# Fitting a nanobody to the helical face of an LprI-like domain

A surface that mixes charges with nonpolar patches poses a double problem: a binder must cover the patches while compensating each charge it takes out of water. Here that surface was a helical face of the lysozyme inhibitor LprI-like N-terminal domain-containing protein from Sphingomonas.

Target: MDYRQCLCKVEKRADAEMVSQWRLTLAGLRKEDAENRREKANKPILVAGLLDSQRAWLKYRDAECNMVSSQAAGGTGYGELGAECSITLTRHRTEILRRRVDGLVRYLR

Starting nanobody: QVQLQESGGGLVQPGGSLRLSCAASGTDYRFDLAGWYRQAPGKERELVASITRDDTTTYAESVEGRFTISRDNVKNTLYLQMNSLKPEDTAMYYCRDEYFDSWGQGTQVTVSS

Predicted starting complex, target first:
């Protein structure tokens, strides 16, 4: 079995899981924004912040995992370290996205 | 912000084909989660096809086997190849980038004899 082929499949699955959670999180925050509008609450628009954070995170993941790959350049594990970096960061991001609509994410009130 | 511009719509006979294009403008842009939607008169906008960063595609049942979504990362262009068109495919077609929550202006596809 080719380890790089296995990493490619795991990376695809991690991205798919993030996409699934992203759609749930976006829908949930849209509902919250709509509720805040109906109640005329003076709160920031949550969807705008979510979109900004996701775009920034994508750029961060690419830069960080390129750095990981660059430090390994010339070694036999060059592409593998970059893929492992991407998998790790994407799984962490998925958990962050999940917590935004689970009721587990709270600000100290 | 990203600006999305659709093209390639038009009038076509049943059984015909069209290829829609969606050009994205902006620096440092890529389609990481994008798709095509359509809206027929009097109906809600519906997802037709989507594609992820890793080229995983999803299609509405009504178009599966007839439509193909693809992307050219060099040209920053999203495509929808539409084959075996039916009158029921008549709609305004929109491209969307889910991570920017951005929509194009739409391009009309009309399938009529």
């Amino acid at each position: 079995m080719d380890y790089r082929q296995c990493l490619c499949k795991v990376e695809k699955r991690a991205d798919a899981e993030m996409v699934s959670q992203w759609r749930l999180t976006l829908a949930g925050l849209r509902k919250e924004d709509a509720e805040n509008r109906r109640e005329k609450a003076n709160k920031p628009i949550l969807v705008a912040g979510l979109l900004d954070s996701q775009r920034a995170w994508l750029k961060y993941r690419d830069a960080e995992c390129n750095m990981v790959s660059s430090q390994a350049a010339g070694g036999t594990g060059y592409g593998e370290l970059g893929a492992e970096c991407s998998i790790t960061l994407t799984r962490h991001r998925t958990e962050i996205l999940r917590r935004r609509v689970d009721g587990l994410v709270r600000y100290l009130r | 912000q990203v600006q999305l511009q659709e093209s390639g719509g038009g009038l076509v006979q049943p059984g015909g084909s069209l290829r829609l294009s969606c050009a994205a403008s902006g620096t440092d842009y890529r389609f990481d989660l994008a798709g095509w939607y359509r809206q027929a008169p009097g109906k809600e906008r519906e997802l037709v096809a989507s594609i992820t960063r890793d080229d995983t595609t999803t299609y509405a049942e009504s178009v599966e086997g007839r439509f193909t979504i693809s992307r050219d990362n060099v040209k920053n262009t999203l495509y929808l190849q539409m084959n075996s068109l039916k009158p029921e495919d008549t709609a305004m077609y929109y491209c969307r980038d889910e991570y920017f929550d951005s929509w194009g202006q739409g391009t009309q596809v009309t399938v009529s004899s």

Numbering is sequential along each chain and follows no antibody scheme. Each step made replacements in the template, the best binder so far. All structures and binding changes were computed, and none was confirmed by measurement.

## 1. D32→V and L33→F

In CDR1, D32 grazed target L58, and L33 rested on target V19. The predicted effect on binding was strongly unfavorable. No reliable pose emerged; phenylalanine may have been too bulky beside V19.

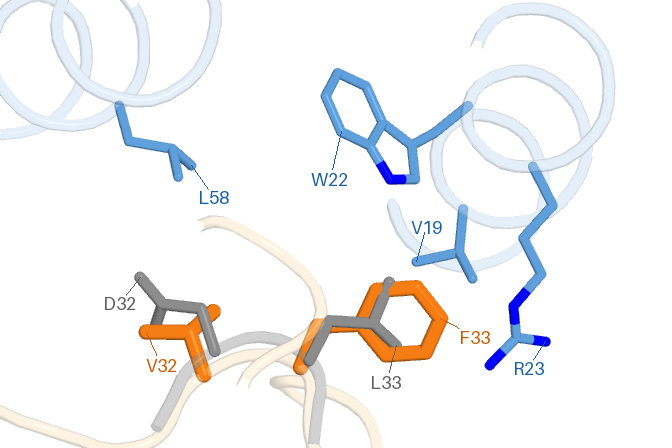
D32→V and L33→F overlaid on the template's pose near target V19 and L58, with old side chains gray, new ones orange and target residues blue. The close-ups each come from a single predicted structure, whose polar contacts are dashed; the text counts only contacts that most of the models share.

## 2. T52→I and Y99→N

T52 in CDR2 brushed target D15 and V19. Y99 in CDR3 lay against target W22, Q54 and L58, with a backbone hydrogen bond to R55. With these replacements, the binder was predicted to hold far less firmly. Its placement was uncertain, but asparagine probably could not cover the tyrosine's largely nonpolar patch.

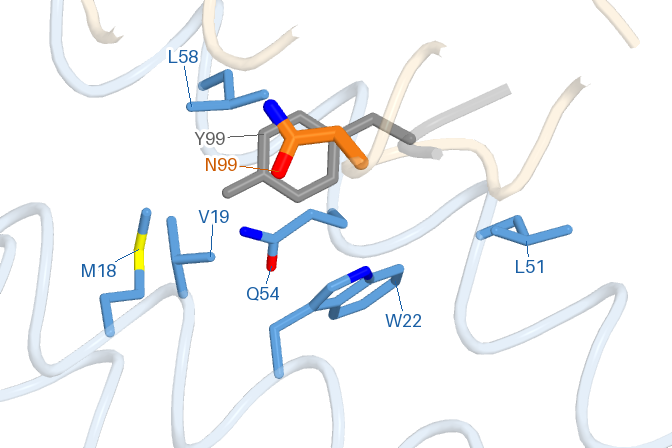
Y99→N beside target W22, Q54 and L58.

## 3. T52→I, R53→L, D54→F and Y99→W

Besides T52 and Y99, this step changed R53, salt-bridged to target D62 near R61, and D54, which touched target K12 and D15. Modelled binding was greatly weakened, with no dependable pose. Losing the bridge or enlarging the ring at 99 could have been responsible.

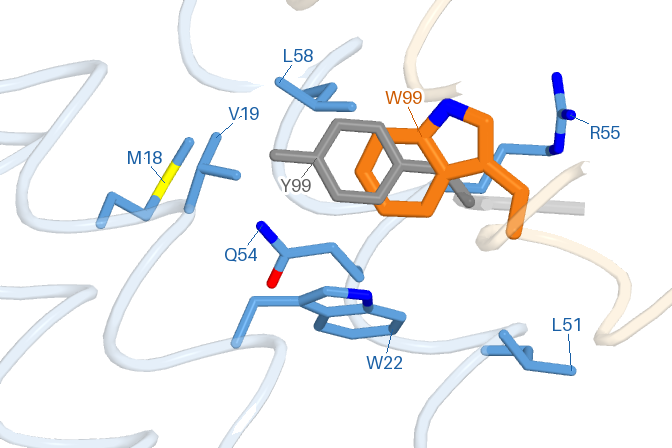
Y99→W beside target W22, Q54 and L58.

## 4. S50→D, E98→L, Y99→W and D101→L

S50 skimmed target R23, and Y99 occupied its patch. E98 and D101 formed salt bridges with target R23 and R30, respectively. The prediction put binding sharply down. No pose was established, but leucines would presumably have left both arginines without their partners.

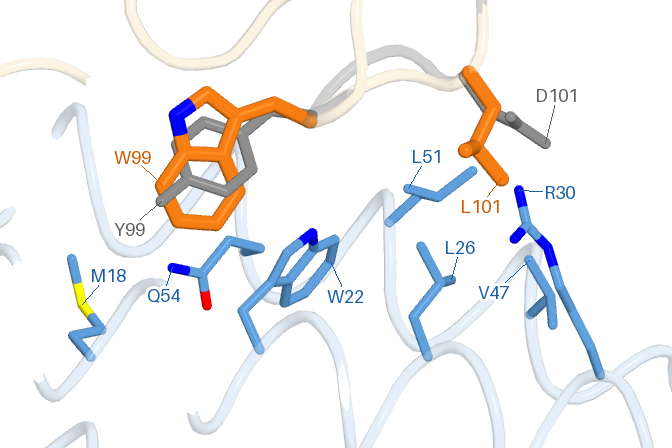
Y99→W and D101→L near target W22, R30 and L51.

## 5. S50→Y and D101→N

S50 scarcely reached target R23, while D101 met target R30 and L51. The computed verdict was strongly unfavorable. Without a trustworthy pose, crowding by tyrosine and loss of the aspartate's charge were both plausible causes.

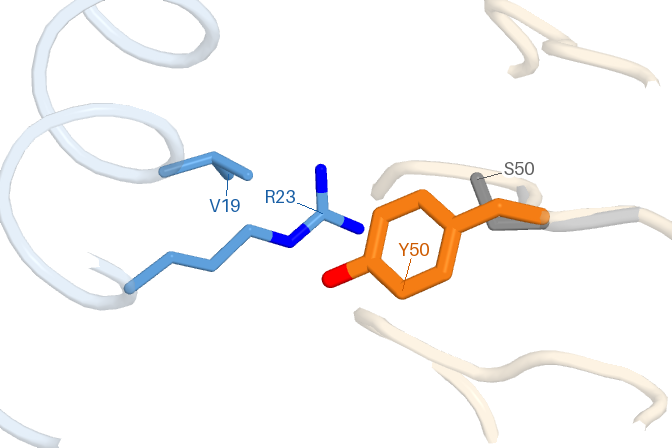
S50→Y overlaid on the template's pose near target V19 and R23.

## 6. R30→S, T52→D, Y99→A and F100→Y

The binder's R30 had no steady partner. T52 brushed target D15, Y99 covered target W22, and F100 leaned on target R55. The variant was expected to grip far less firmly and could not be placed reliably. Alanine likely gave up the ring's packing, and aspartate may have repelled D15.

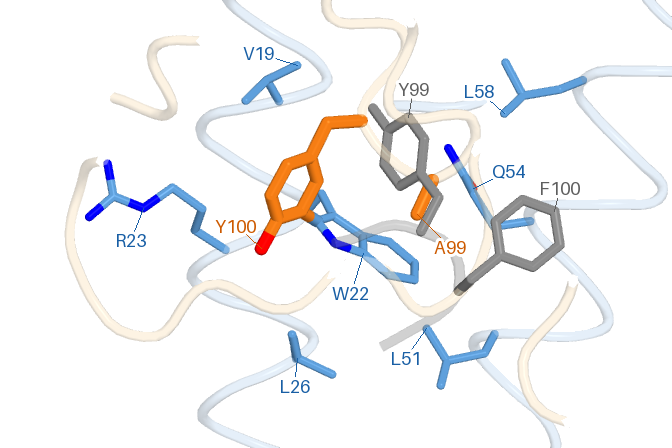
Y99→A and F100→Y near target W22, L51 and L58.

## 7. D54→F and F100→T

D54 touched target K12 and the like-charged D15, while F100 rested on target R55. When these replacements entered the template, predicted binding improved greatly, and both were carried forward.

F54 packed against target E11, K12 and D15. T100 kept the R55 contact, although binder Y99 lost its backbone hydrogen bond. The likeliest benefit was exchanging a repelled carboxylate for a ring that could lie along the carbon stems of charged side chains, though neither replacement was tested alone.

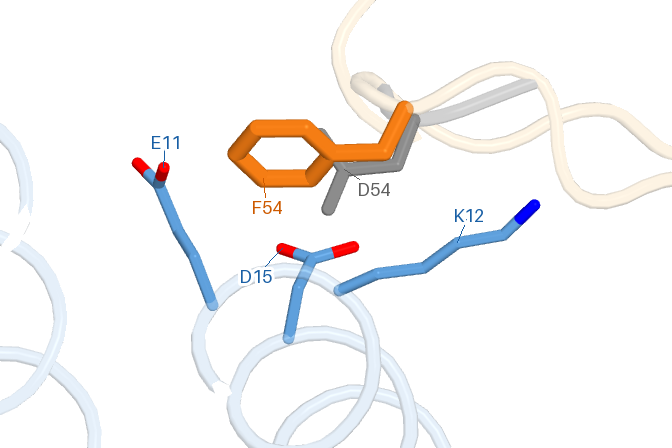
D54→F beside target E11, K12 and D15.

## 8. L33→Q and Y99→I

L33 contacted target V19, and Y99 still covered target W22, Q54 and L58. Computed binding fell steeply, leaving no credible pose. An amide may have suited valine poorly, and branched isoleucine probably could not imitate a flat ring.

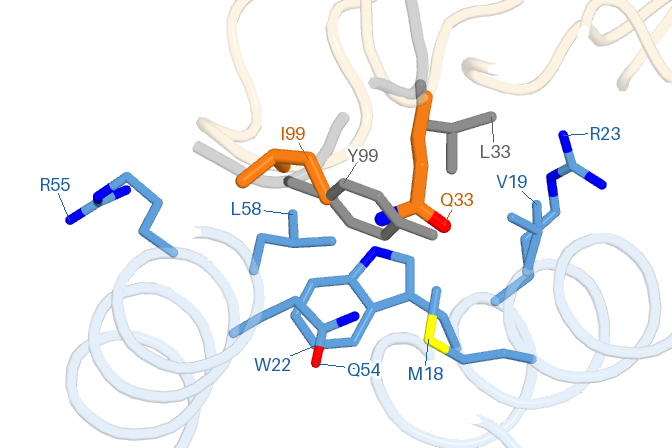
L33→Q and Y99→I near target V19, W22 and L58.

## 9. R30→K, L33→A, S50→N and F54→Y

In this template, binder R30 formed a salt bridge with target D62. L33 touched target V19, S50 grazed target R23, and F54 lay across target E11, K12 and D15. The prediction was favorable, and this variant became the template.

N50 and Y54 gained hydrogen bonds to target R23 and E11, respectively. A33 still touched V19, while K30 had no steady contact. Binder T52 and T56 settled against target A16, E98 gained a backbone hydrogen bond to target W22, and T100 eased away from target R55. Neutral polar groups pairing with charges plausibly helped, but the four contributions could not be separated.

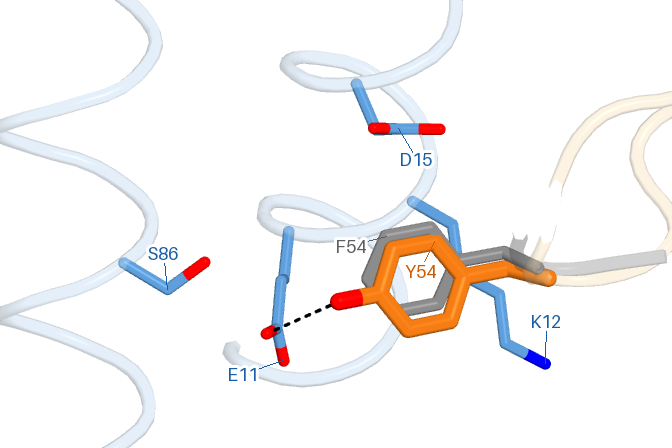
F54→Y beside target E11, K12 and D15.

## 10. T52→F, E98→V, T100→W and D101→Y

T52 sat on target A16, T100 skimmed target L51 and R55, and E98 and D101 paired with target R23 and R30. With these replacements, the modelled hold was far weaker. No convincing pose remained, probably because both acids were removed while three large rings were added.

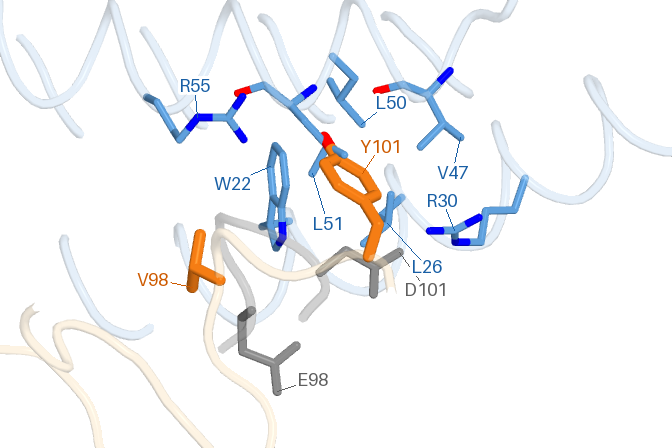
E98→V and D101→Y overlaid on the template's pose near target W22, L26 and R30.

## 11. D32→T, N50→H, T56→N and Y99→I

D32 grazed target L58, N50 hydrogen-bonded to target R23, T56 touched target A16, and Y99 filled its patch. Introducing the set greatly weakened predicted binding. The pose was unresolved, though losing the ring at 99 was again a plausible cause.

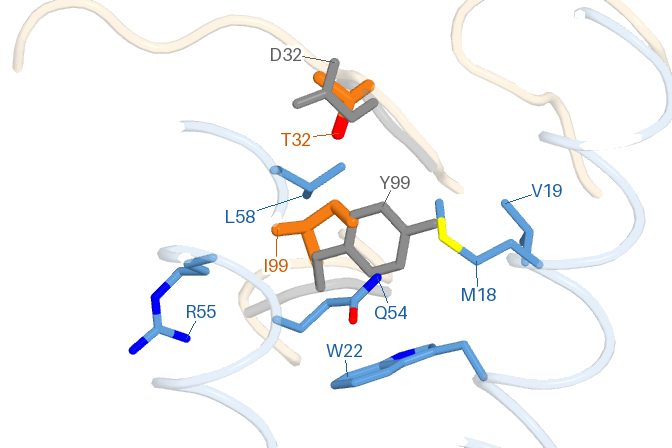
D32→T and Y99→I overlaid on the template's pose near target W22 and L58.

## 12. K30→R and Y54→H

Binder K30 lacked a steady partner, whereas Y54 hydrogen-bonded to target E11. The calculation put binding far down.

The restored arginine made no lasting contact. H54 touched target E11 and K12 but hydrogen-bonded to D15 instead. Binder T56, Y99 and D101 lost contacts, while target R23 gained a hydrogen bond from binder Y37 and a like-charged neighbor in binder R96. The smaller ring may have shifted the whole interface.

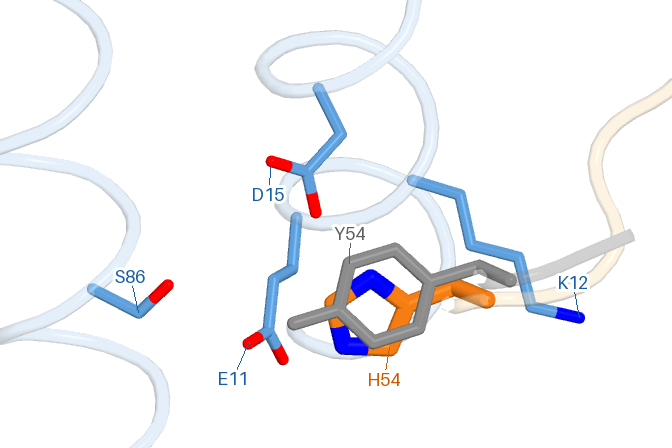
Y54→H beside target E11, K12 and D15.

## 13. R53→Y and T100→Y

R53 paired with target D62 close to R61, and T100 lightly touched target L51 and R55. The predicted effect was strongly unfavorable, and the binder had no clear placement. The salt bridge may have been worth more than relief from R61's repulsion, or the ring at 100 may have fitted poorly.

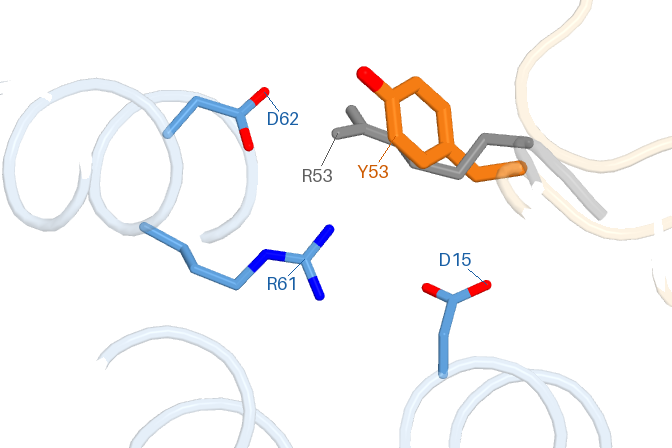
R53→Y overlaid on the template's pose near target R61 and D62.

## 14. Y99→F and T100→E

Y99 lay against target W22, Q54 and L58, while T100 only brushed target L51 and R55. The variant was predicted to hold far less firmly.

F99 nevertheless kept the tyrosine's contacts and added target M18, and E100 formed a salt bridge with R55. Binder D101 lost its packing against target L26, but the contacts did not explain so large a decline.

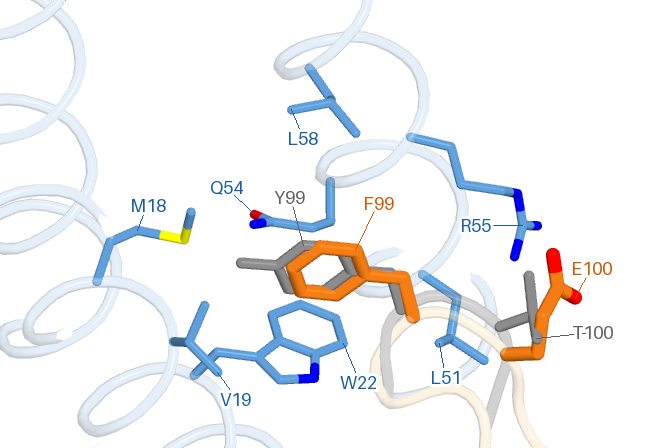
Y99→F and T100→E near target M18, W22 and R55.

## 15. T52→L and Y99→V

T52 rested on target A16, and Y99 on the patch around target W22. Once both were replaced, computed binding weakened greatly. No pose was dependable; valine was probably too short for the patch, and leucine may have crowded A16.

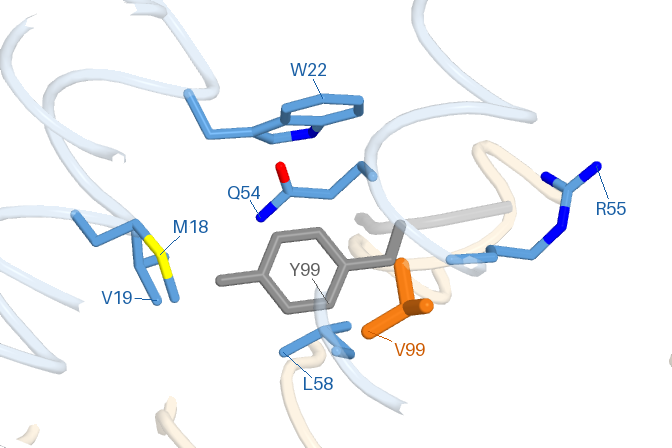
Y99→V overlaid on the template's pose near target W22, Q54 and L58.

## 16. Y54→M, Y99→T, T100→I and D101→V

Y54 engaged target E11, Y99 covered target W22, T100 grazed target R55, and D101 met target L26, R30 and L51. Predicted binding dropped sharply, with no settled pose. Removing two rings and a salt bridge together likely cost too much.

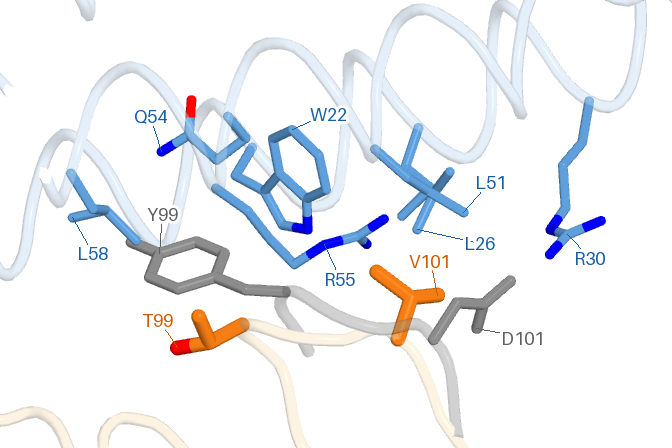
Y99→T and D101→V overlaid on the template's pose near target W22, L26 and R30.

## 17. Y29→F, N50→S, Y54→F and T100→E

Y29 had no steady contact, N50 and Y54 hydrogen-bonded to target R23 and E11, and T100 skimmed target R55. The computed verdict was unfavorable.

F29 found no partner, and S50 and E100 only grazed R23 and R55, respectively. F54 kept its packing but lacked the hydroxyl for E11. The two lost hydrogen bonds were the likeliest cause, consistent with step 9.

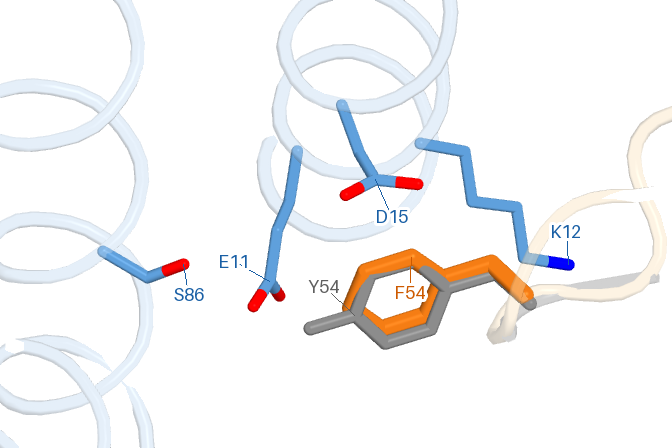
Y54→F beside target E11, K12 and D15.

## What the target asks of a binder

The best design came from step 9 and carried R30→K, L33→A, S50→N, D54→Y and F100→T. It was predicted to bind far better than the starting nanobody, with moderate confidence in its interface.

Final nanobody: QVQLQESGGGLVQPGGSLRLSCAASGTDYKFDAAGWYRQAPGKERELVANITRYDTTTYAESVEGRFTISRDNVKNTLYLQMNSLKPEDTAMYYCRDEYTDSWGQGTQVTVSS

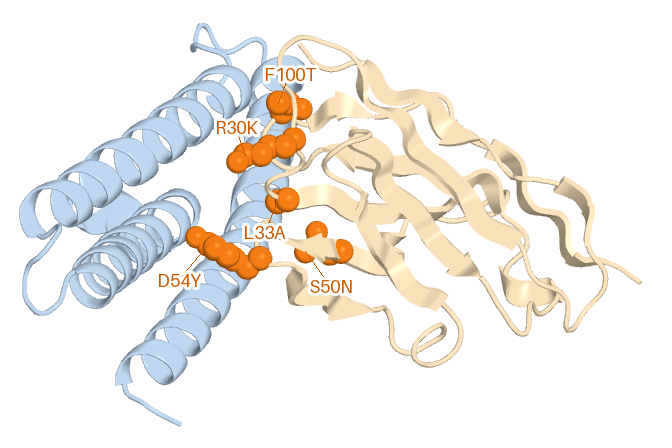
The final complex, with the target pale blue, the binder pale orange and side chains that differ from the start as orange spheres.

The predictions favored two binder tyrosines: Y99 against target W22, Q54 and L58, and Y54 across target E11, K12 and D15. Around them, they favored complementary charges, with binder R53, E98 and D101 facing target D62, R23 and R30, respectively. Compact residues completed the fit: N50 hydrogen-bonded to target R23, A33 met target V19, T52 and T56 met target A16, and T100 made only light contact.

The predictions disfavored designs with an acid at binder position 54, neutralized salt bridges, added bulk at 33 or 52, or any tested substitute for Y99, even phenylalanine. Because every step combined replacements, these preferences for single positions remain inferences.